Side-chain swaps in a nanobody against a bacterial carboxymuconolactone decarboxylase-like protein

The starting design is a nanobody modelled against a helical surface of its target, a bacterial carboxymuconolactone decarboxylase-like domain-containing protein.

Starting design: EVQLVESGGGLVQPGRSLTLSCAASGFTISGNWTGWYRQAPGKQRELVAAIGEKKIAYADSVKGRFTISRDNAKNSIYLQMNSLRPEDTALYYCALWVFEFRGGVIYLDLYWGQGTQVTVSS

Target: MPRIPTPASIEAAPAASQPMLHAVEKQLGVVPNLFRLVSNSPAALEGYLSLSGALAKGRLPAPTRERIALAVAEVNGCNYCLSAHTYLGKNLAKLDDAEMVANRAGSSNDPKAAAAVRFATKIARDRGHIGDEDLSAVRLAGYDDAQIIEIVQHVALNVWTNYVNEVARTEIDFPVVSARRAA

The predicted pose of the binder on its target:
């Protein structure tokens, strides 16, 4: 049972959230529980979609964005986020099971992506207090300044959704995947 | 360039009516959500009404008094405001939600007009 009310339908959500929820439904065929929950705040829903959209126009490949999402969700023990991103990683980003296991462990079977995921994992664990060697490693792997900033923003974006789902105990509406420590 | 131009604002007495218009250019409104927001002095901007292809949303404060409509051929939206009250006094903005869908990600760009002033006063 969620600890914050989840609108039972789009029409039960705040009016300012309804255009965005309809757009989600049009695209996905369903409105995932995270979106319905966040819709209690039209500003938060708008912010999430706007930031996600801006980052998707950025310079990080879609598979690496999903790798980061899995890594951060594991660090924060967010079962909702792990469940959602495992589904999306497999079905949209075409990540296989072995790769997703590696991502959740803070790595990747792709050497360049491994540097990004390791960097993102350390940022999430240490709340940004990384060493000069961590920054050097991600640069040596070929990430430029713009991409490094985008990795940091993706960590923050995922921390935000992780926190929302943990605070609210959002009901999982994907095939369940549990974090090791949270399980 | 996307432009939204509002018109029809003015000074009216309580209980009277106004119709606001918003003409869009540089983007077609067909297939997209459009709507009206308002901002009273010292207040946050708030949704008044929004209209999509098959659905309409109204703020509770205006239900039964305001009606949103659109004319896709004229690329325009309208707000019929009846039974106006002093608390309806605000700068009214036309809004356009532009959604794009790529690789499972929803992109939102929100566009605004310059606003048209509605003042309801004795």
């Amino acid at each position: 049972m969620p600890r914050i009310p989840t609108p039972a339908s789009i029409e039960a959500a705040p009016a300012a959230s309804q255009p965005m929820l309809h757009a989600v439904e049009k695209q996905l065929g369903v409105v995932p529980n995270l979106f319905r929950l966040v819709s209690n705040s039209p500003a938060a829903l708008e912010g999430y979609l706007s930031l996600s959209g801006a980052l998707a126009k950025g310079r990080l490949p879609a598979p690496t964005r999903e790798r980061i999402a899995l890594a951060v969700a594991e660090v924060n023990g967010c079962n909702y986020c792990l469940s959602a991103h495992t589904y999306l990683g497999k079905n949209l980003a075409k990540l296989d099971d072995a790769e997703m296991v590696a991502n959740r462990a803070g790595s990747s079977n792709d050497p360049k992506a491994a540097a990004a995921v390791r960097f993102a994992t350390k940022i999430a664990r240490d709340r940004g207090h990384i060493g000069d060697e961590d920054l050097s490693a991600v640069r040596l792997a070929g990430y430029d300044d713009a991409q490094i900033i985008e990795i940091v923003q993706h960590v923050a974006l995922n921390v935000w959704t992780n926190y929302v789902n943990e605070v609210a105990r959002t009901e999982i509406d994907f095939p369940v995947v549990s974090a090791r420590r949270a399980a | 360039e996307v432009q939204l131009v509002e018109s029809g604002g003015g000074l009216v007495q309580p209980g009277r009516s106004l119709t606001l218009s918003c003409a869009a250019s540089g983007f077609t409104i067909s297939g997209n959500w459009t709507g009206w927001y308002r901002q009273a002095p010292g207040k946050q901007r708030e949704l008044v009404a929004a209209i999509g292809e098959k659905k309409i949303a109204y703020a509770d404060s205006v239900k039964g008094r305001f009606t949103i409509s659109r004319d896709n051929a004229k690329n325009s939206i309208y707000l019929q405001m009846n039974s106006l009250r002093p608390e309806d006094t605000a700068l009214y903005y036309c809004a356009l939600w532009v959604f794009e869908f790529r690789g499972g990600v929803i992109y939102l760009d929100l566009y605004w007009g310059q606003g048209t002033q509605v003042t309801v006063s004795s």

Residues are numbered sequentially along each chain, not by an antibody scheme. The binder's Trp33, Trp97 and Phe99 gather around target Pro19. Nearby, binder Leu47 and Ala57 rest on target Ala15, and binder Lys55 forms a salt bridge with target Glu11. The CDR3 loop reaches across target Met20, Gln27 and Ala56.

All structures here are computed, and every verdict on binding comes from a prediction about the interface rather than a measurement. Each design is made from the template, the best design so far.

Q: What happens with three CDR3 swaps, Phe101 to Tyr, Arg102 to Tyr and Gly104 to Leu?

A: Predicted binding is stronger, and this becomes the template. Tyr101 keeps target Gln27 but leaves Ala23. Tyr102 lies against target Ala56 and Lys57, where arginine only grazed the like-charged lysine. Leu104 reaches target Leu28, Leu88 and Leu92, a greasy patch that glycine hardly touched. Binder Glu100 also gains a salt bridge to target Lys57. Added hydrophobic burial may contribute, but no single swap can take the credit.

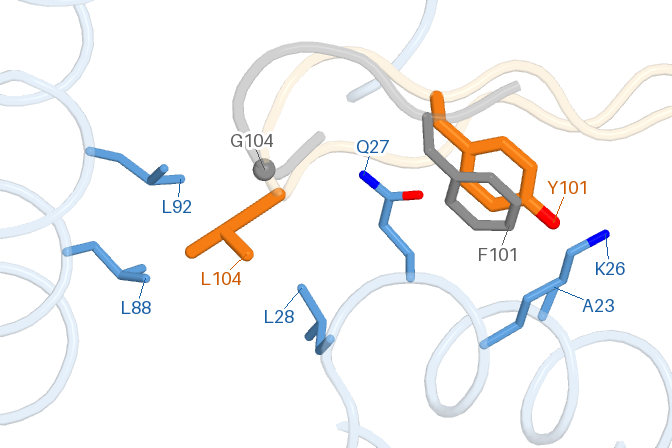
Phe101 to Tyr and Gly104 to Leu, with old side chains gray, new ones orange, and target residues including Gln27, Leu28 and Leu92 blue. Each close-up shows one of several predicted models, with close polar atoms joined by dashes; the text follows the consensus of the predictions, so the two can differ.

Q: What about Trp33 to Leu, in CDR1?

A: It is expected to hurt badly. Tryptophan covers target Pro19 and His22, whereas the leucine design cannot be placed reliably. A broad aromatic face probably suits those two rings better than a short, branched chain.

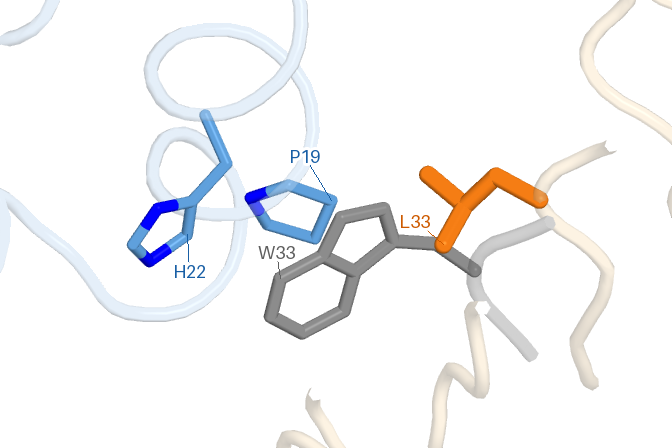
Trp33 to Leu, beside target Pro19 and His22.

Q: How does Ala50 to Ile, in CDR2, fare?

A: Predicted binding is much weaker. Alanine only brushes target Pro19, while isoleucine presses against it. The binder shifts, and its Ala57 loses target Gln18, suggesting there is little room for added bulk.

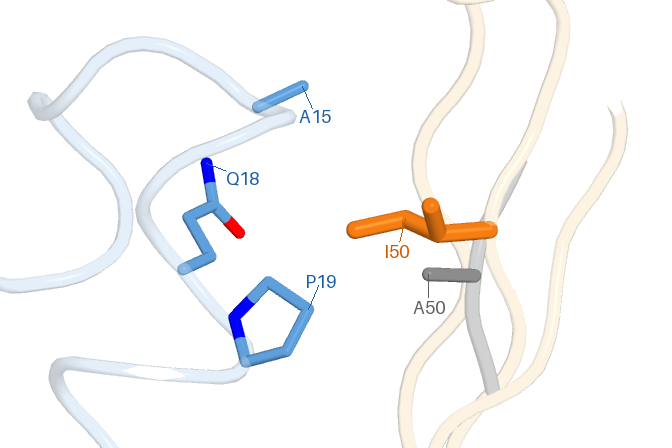
Ala50 to Ile, with target Ala15, Gln18 and Pro19.

Q: And Ala57 to Asn, also in CDR2?

A: This swap is expected to hurt greatly. Alanine sits against target Ala15 and Gln18. Asparagine stays on Gln18 and hydrogen-bonds to the Ala15 backbone. Burying a larger, polar group may cost more than that bond repays.

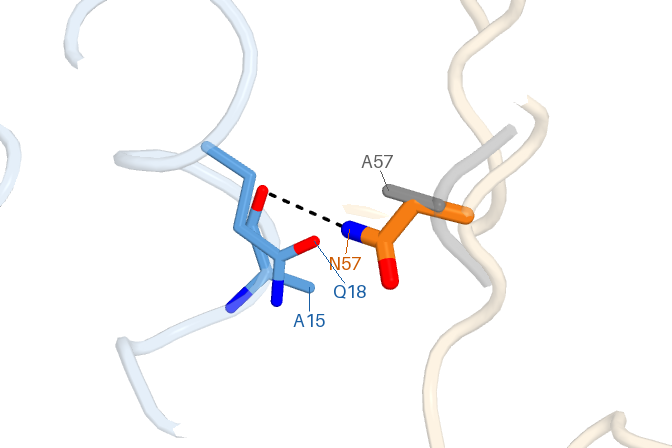
Ala57 to Asn, next to target Ala15 and Gln18.

Q: What does Trp33 to Val do?

A: It leaves predicted binding far weaker. No dependable pose emerges. Valine is hydrophobic, but presumably too small to span target Pro19 and His22 as tryptophan does.

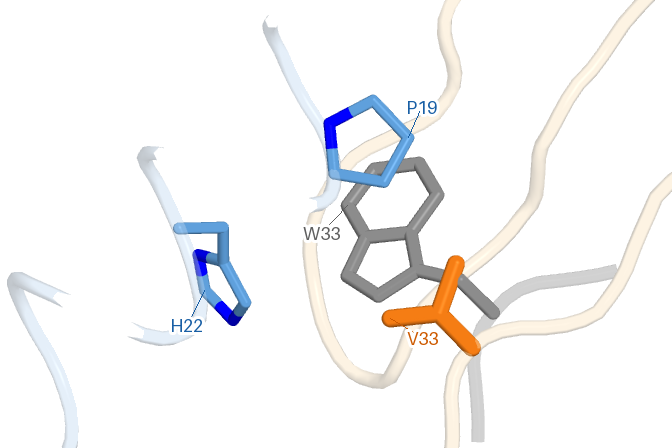
Trp33 to Val, with target Pro19 and His22.

Q: What comes of Gly103 to Ile, in CDR3?

A: Predicted binding is about the same, so the template stays. Glycine's backbone hydrogen bond to target Gln27 gives way to isoleucine's contact with target Leu92. The backbone of binder Tyr102 now bonds to that glutamine, and binder Leu104 trades target Leu28 for Glu66. The gains and losses may simply cancel.

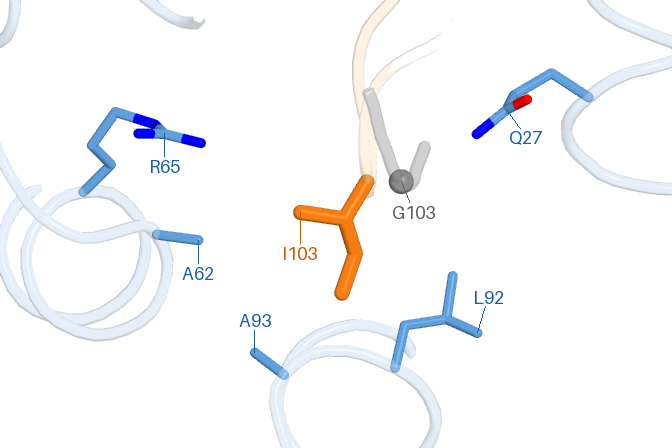
Gly103 to Ile, among target Gln27, Arg65 and Leu92.

Q: What if Ala57 to Thr joins Tyr101 to Thr and Leu110 to Asn?

A: Together they are expected to hurt severely. Thr57 and Thr101 add hydrogen bonds to existing partners, target Gln18 and Gln27. In CDR3, Asn110 bonds to target Glu46, which leucine scarcely reached. However, binder Trp97 loses target Pro19, and binder Tyr107 loses target Ser50. The new bonds seem a poor exchange for that packing, though the blame cannot be divided.

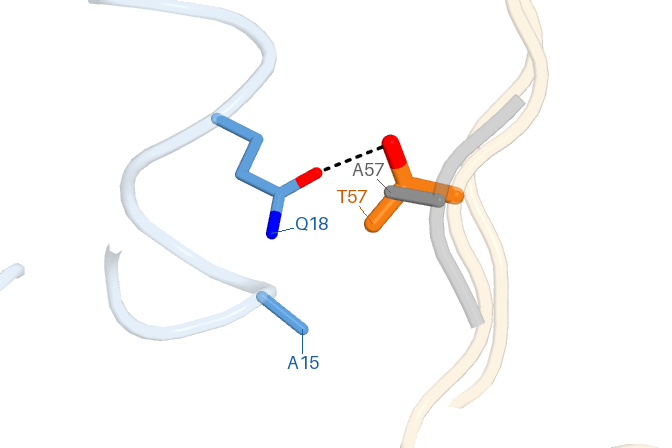
Ala57 to Thr, beside target Ala15 and Gln18.

Q: How about Trp33 to Gln with Tyr101 to Thr?

A: Predicted binding is again much weaker, and the binder's placement is uncertain. The design removes aromatic rings from target Pro19, His22 and Gln27. Judging by the single swaps at binder position 33, losing tryptophan could be enough.

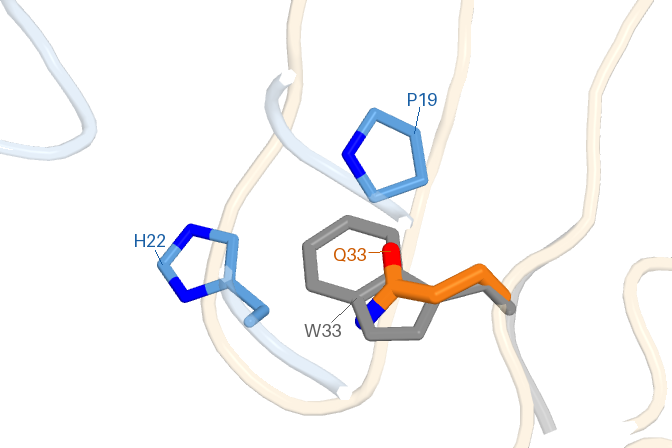
Trp33 to Gln, near target Pro19 and His22.

Q: And Trp33 to Met with Ala57 to Ser?

A: This pair is expected to hurt a great deal, and no convincing complex forms. Methionine offers target Pro19 and His22 no flat ring, while serine adds a hydroxyl where alanine met target Ala15 and Gln18. Either could contribute.

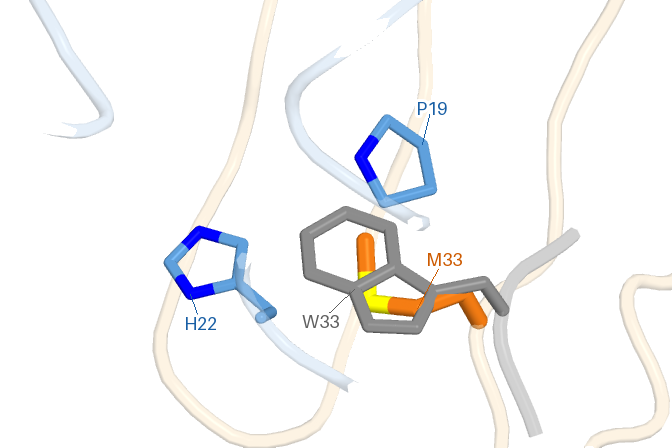
Trp33 to Met, alongside target Pro19 and His22.

Q: What follows from Gly103 to Asn and Val105 to Ala, both in CDR3?

A: They are expected to help, and both enter the template. Asn103 keeps the backbone bond to target Gln27. Ala105 only skims target Ser52 and Ala56, where valine rested. Binder Tyr101 gains target Lys26, binder Tyr102 bonds through its backbone to target Gln27, and binder Leu104 trades target Leu28 for Glu66. The last two changes also accompany Ile103 without benefit, so the contacts do not clearly explain the gain.

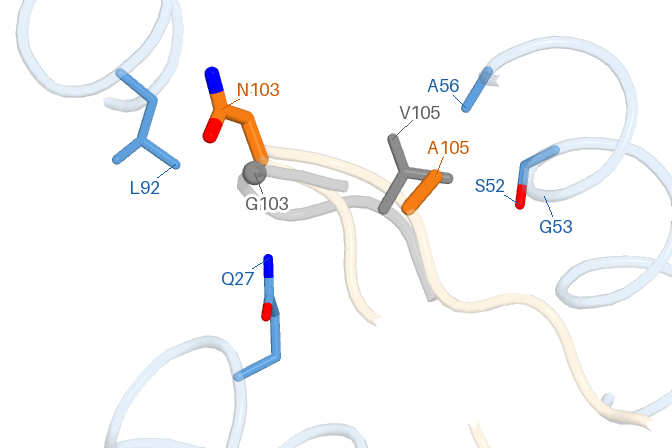
Gly103 to Asn and Val105 to Ala, with target Gln27, Ser52 and Ala56.

Q: What is the effect of Ile106 to Lys, in CDR3?

A: Predicted binding is far weaker, with no trustworthy pose. Isoleucine nestles against target Ala23, Val24 and Gln27. That uncharged, largely nonpolar spot probably cannot compensate for burying lysine's charge.

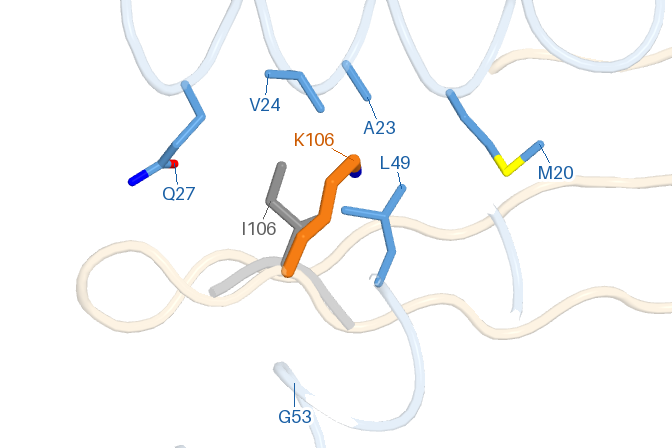
Ile106 to Lys, among target Ala23, Val24, Gln27 and Leu49.

Q: How do Glu100 to Asp and Tyr107 to Phe fare in the same loop?

A: They are expected to hurt sharply. The shorter aspartate keeps the salt bridge to target Lys57. Phenylalanine stays on target Gly53 and Ala54 but loses that lysine. Binder Tyr102 also loses its bond to target Gln27, while other packing comes and goes. These modest changes do not account for so large a drop.

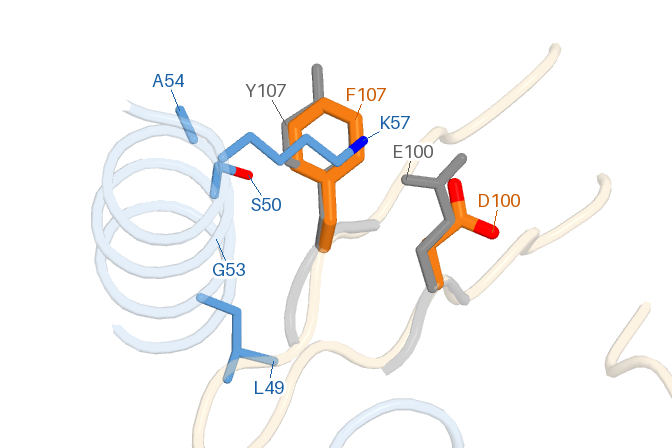
Glu100 to Asp and Tyr107 to Phe, near target Gly53, Ala54 and Lys57.

Q: What about Tyr101 to Asn with Leu108 to Ile, also in CDR3?

A: Predicted binding is weaker. Tyrosine spans target Ala23, Lys26 and Gln27 in this template, while asparagine keeps only Gln27, adding a hydrogen bond. Ile108 holds target Met20 and adds Leu49, but binder Tyr102 lets go of target Gln27 and Ala56. Reduced aromatic coverage may outweigh the additions.

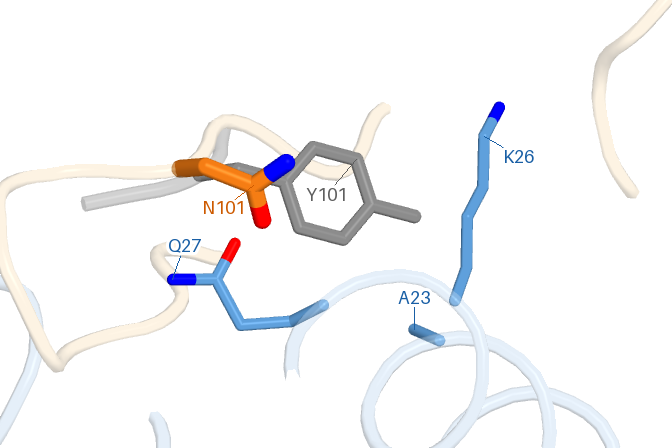
Tyr101 to Asn, beside target Ala23, Lys26 and Gln27.

Q: And Tyr101 to Thr with Leu108 to Gly?

A: Much weaker binding is predicted, and the pose is left in doubt. The ring on target Gln27 and the side chain on target Met20 both disappear, and glycine may also loosen the loop.

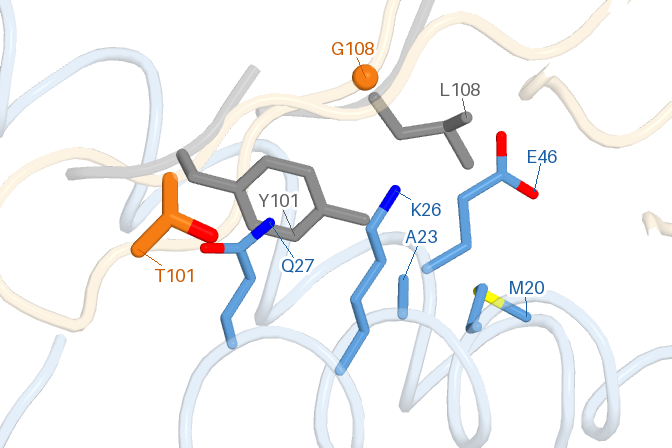
Tyr101 to Thr and Leu108 to Gly, with target Met20, Lys26 and Gln27.

Q: What does Tyr107 to Ser do?

A: It is expected to help, and it joins the template. Tyrosine touched target Gly53, Ala54 and Lys57, while serine keeps only Gly53. Binder Asn103 now hydrogen-bonds to target Arg65 and the backbone of target Ala56, although binder Tyr101 and Tyr102 give up some contacts. The smaller side chain plausibly lets the loop settle differently.

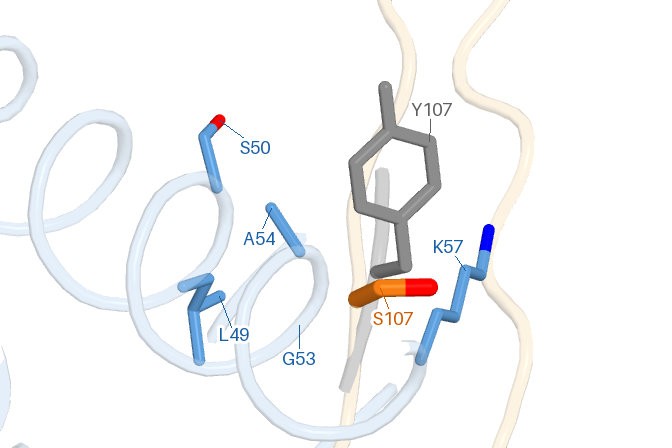
Tyr107 to Ser, next to target Gly53, Ala54 and Lys57.

This design is the best overall, with far stronger predicted binding than the start. It carries Tyr101, Tyr102, Asn103, Leu104, Ala105 and Ser107, and its interface is modelled with confidence.

Final design: EVQLVESGGGLVQPGRSLTLSCAASGFTISGNWTGWYRQAPGKQRELVAAIGEKKIAYADSVKGRFTISRDNAKNSIYLQMNSLRPEDTALYYCALWVFEYYNLAISLDLYWGQGTQVTVSS

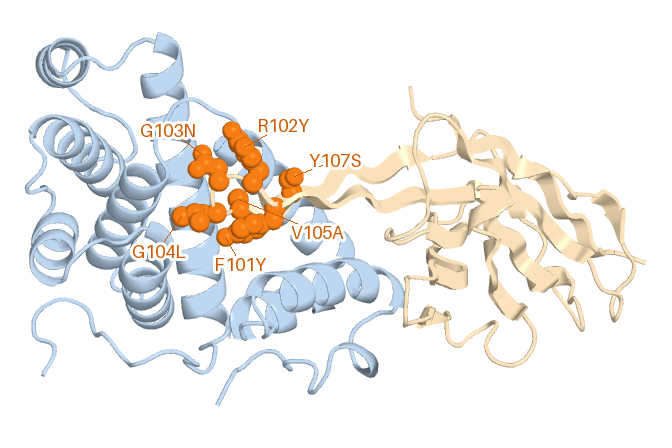
The final complex, with the target pale blue, the binder pale orange and side chains that differ from the start as orange spheres.

The predictions favor an aromatic cluster around target Pro19, especially binder Trp33, with small alanines at binder positions 50 and 57. In CDR3 they favor hydrophobic side chains: Leu104 by target Leu92, Ile106 on target Val24 and Leu108 on target Met20. Binder Tyr101 and Tyr102 cover target Gln27 and Ala56, while binder Lys55, Glu100 and Asn103 supply polar links, and small Ser107 is preferred to tyrosine. Several of these choices are tested only in combination, and Lys55 is never varied. The predictions argue against replacing the binder's Trp33, crowding its position 50, putting lysine at 106, or giving up snug packing just to add a hydrogen bond.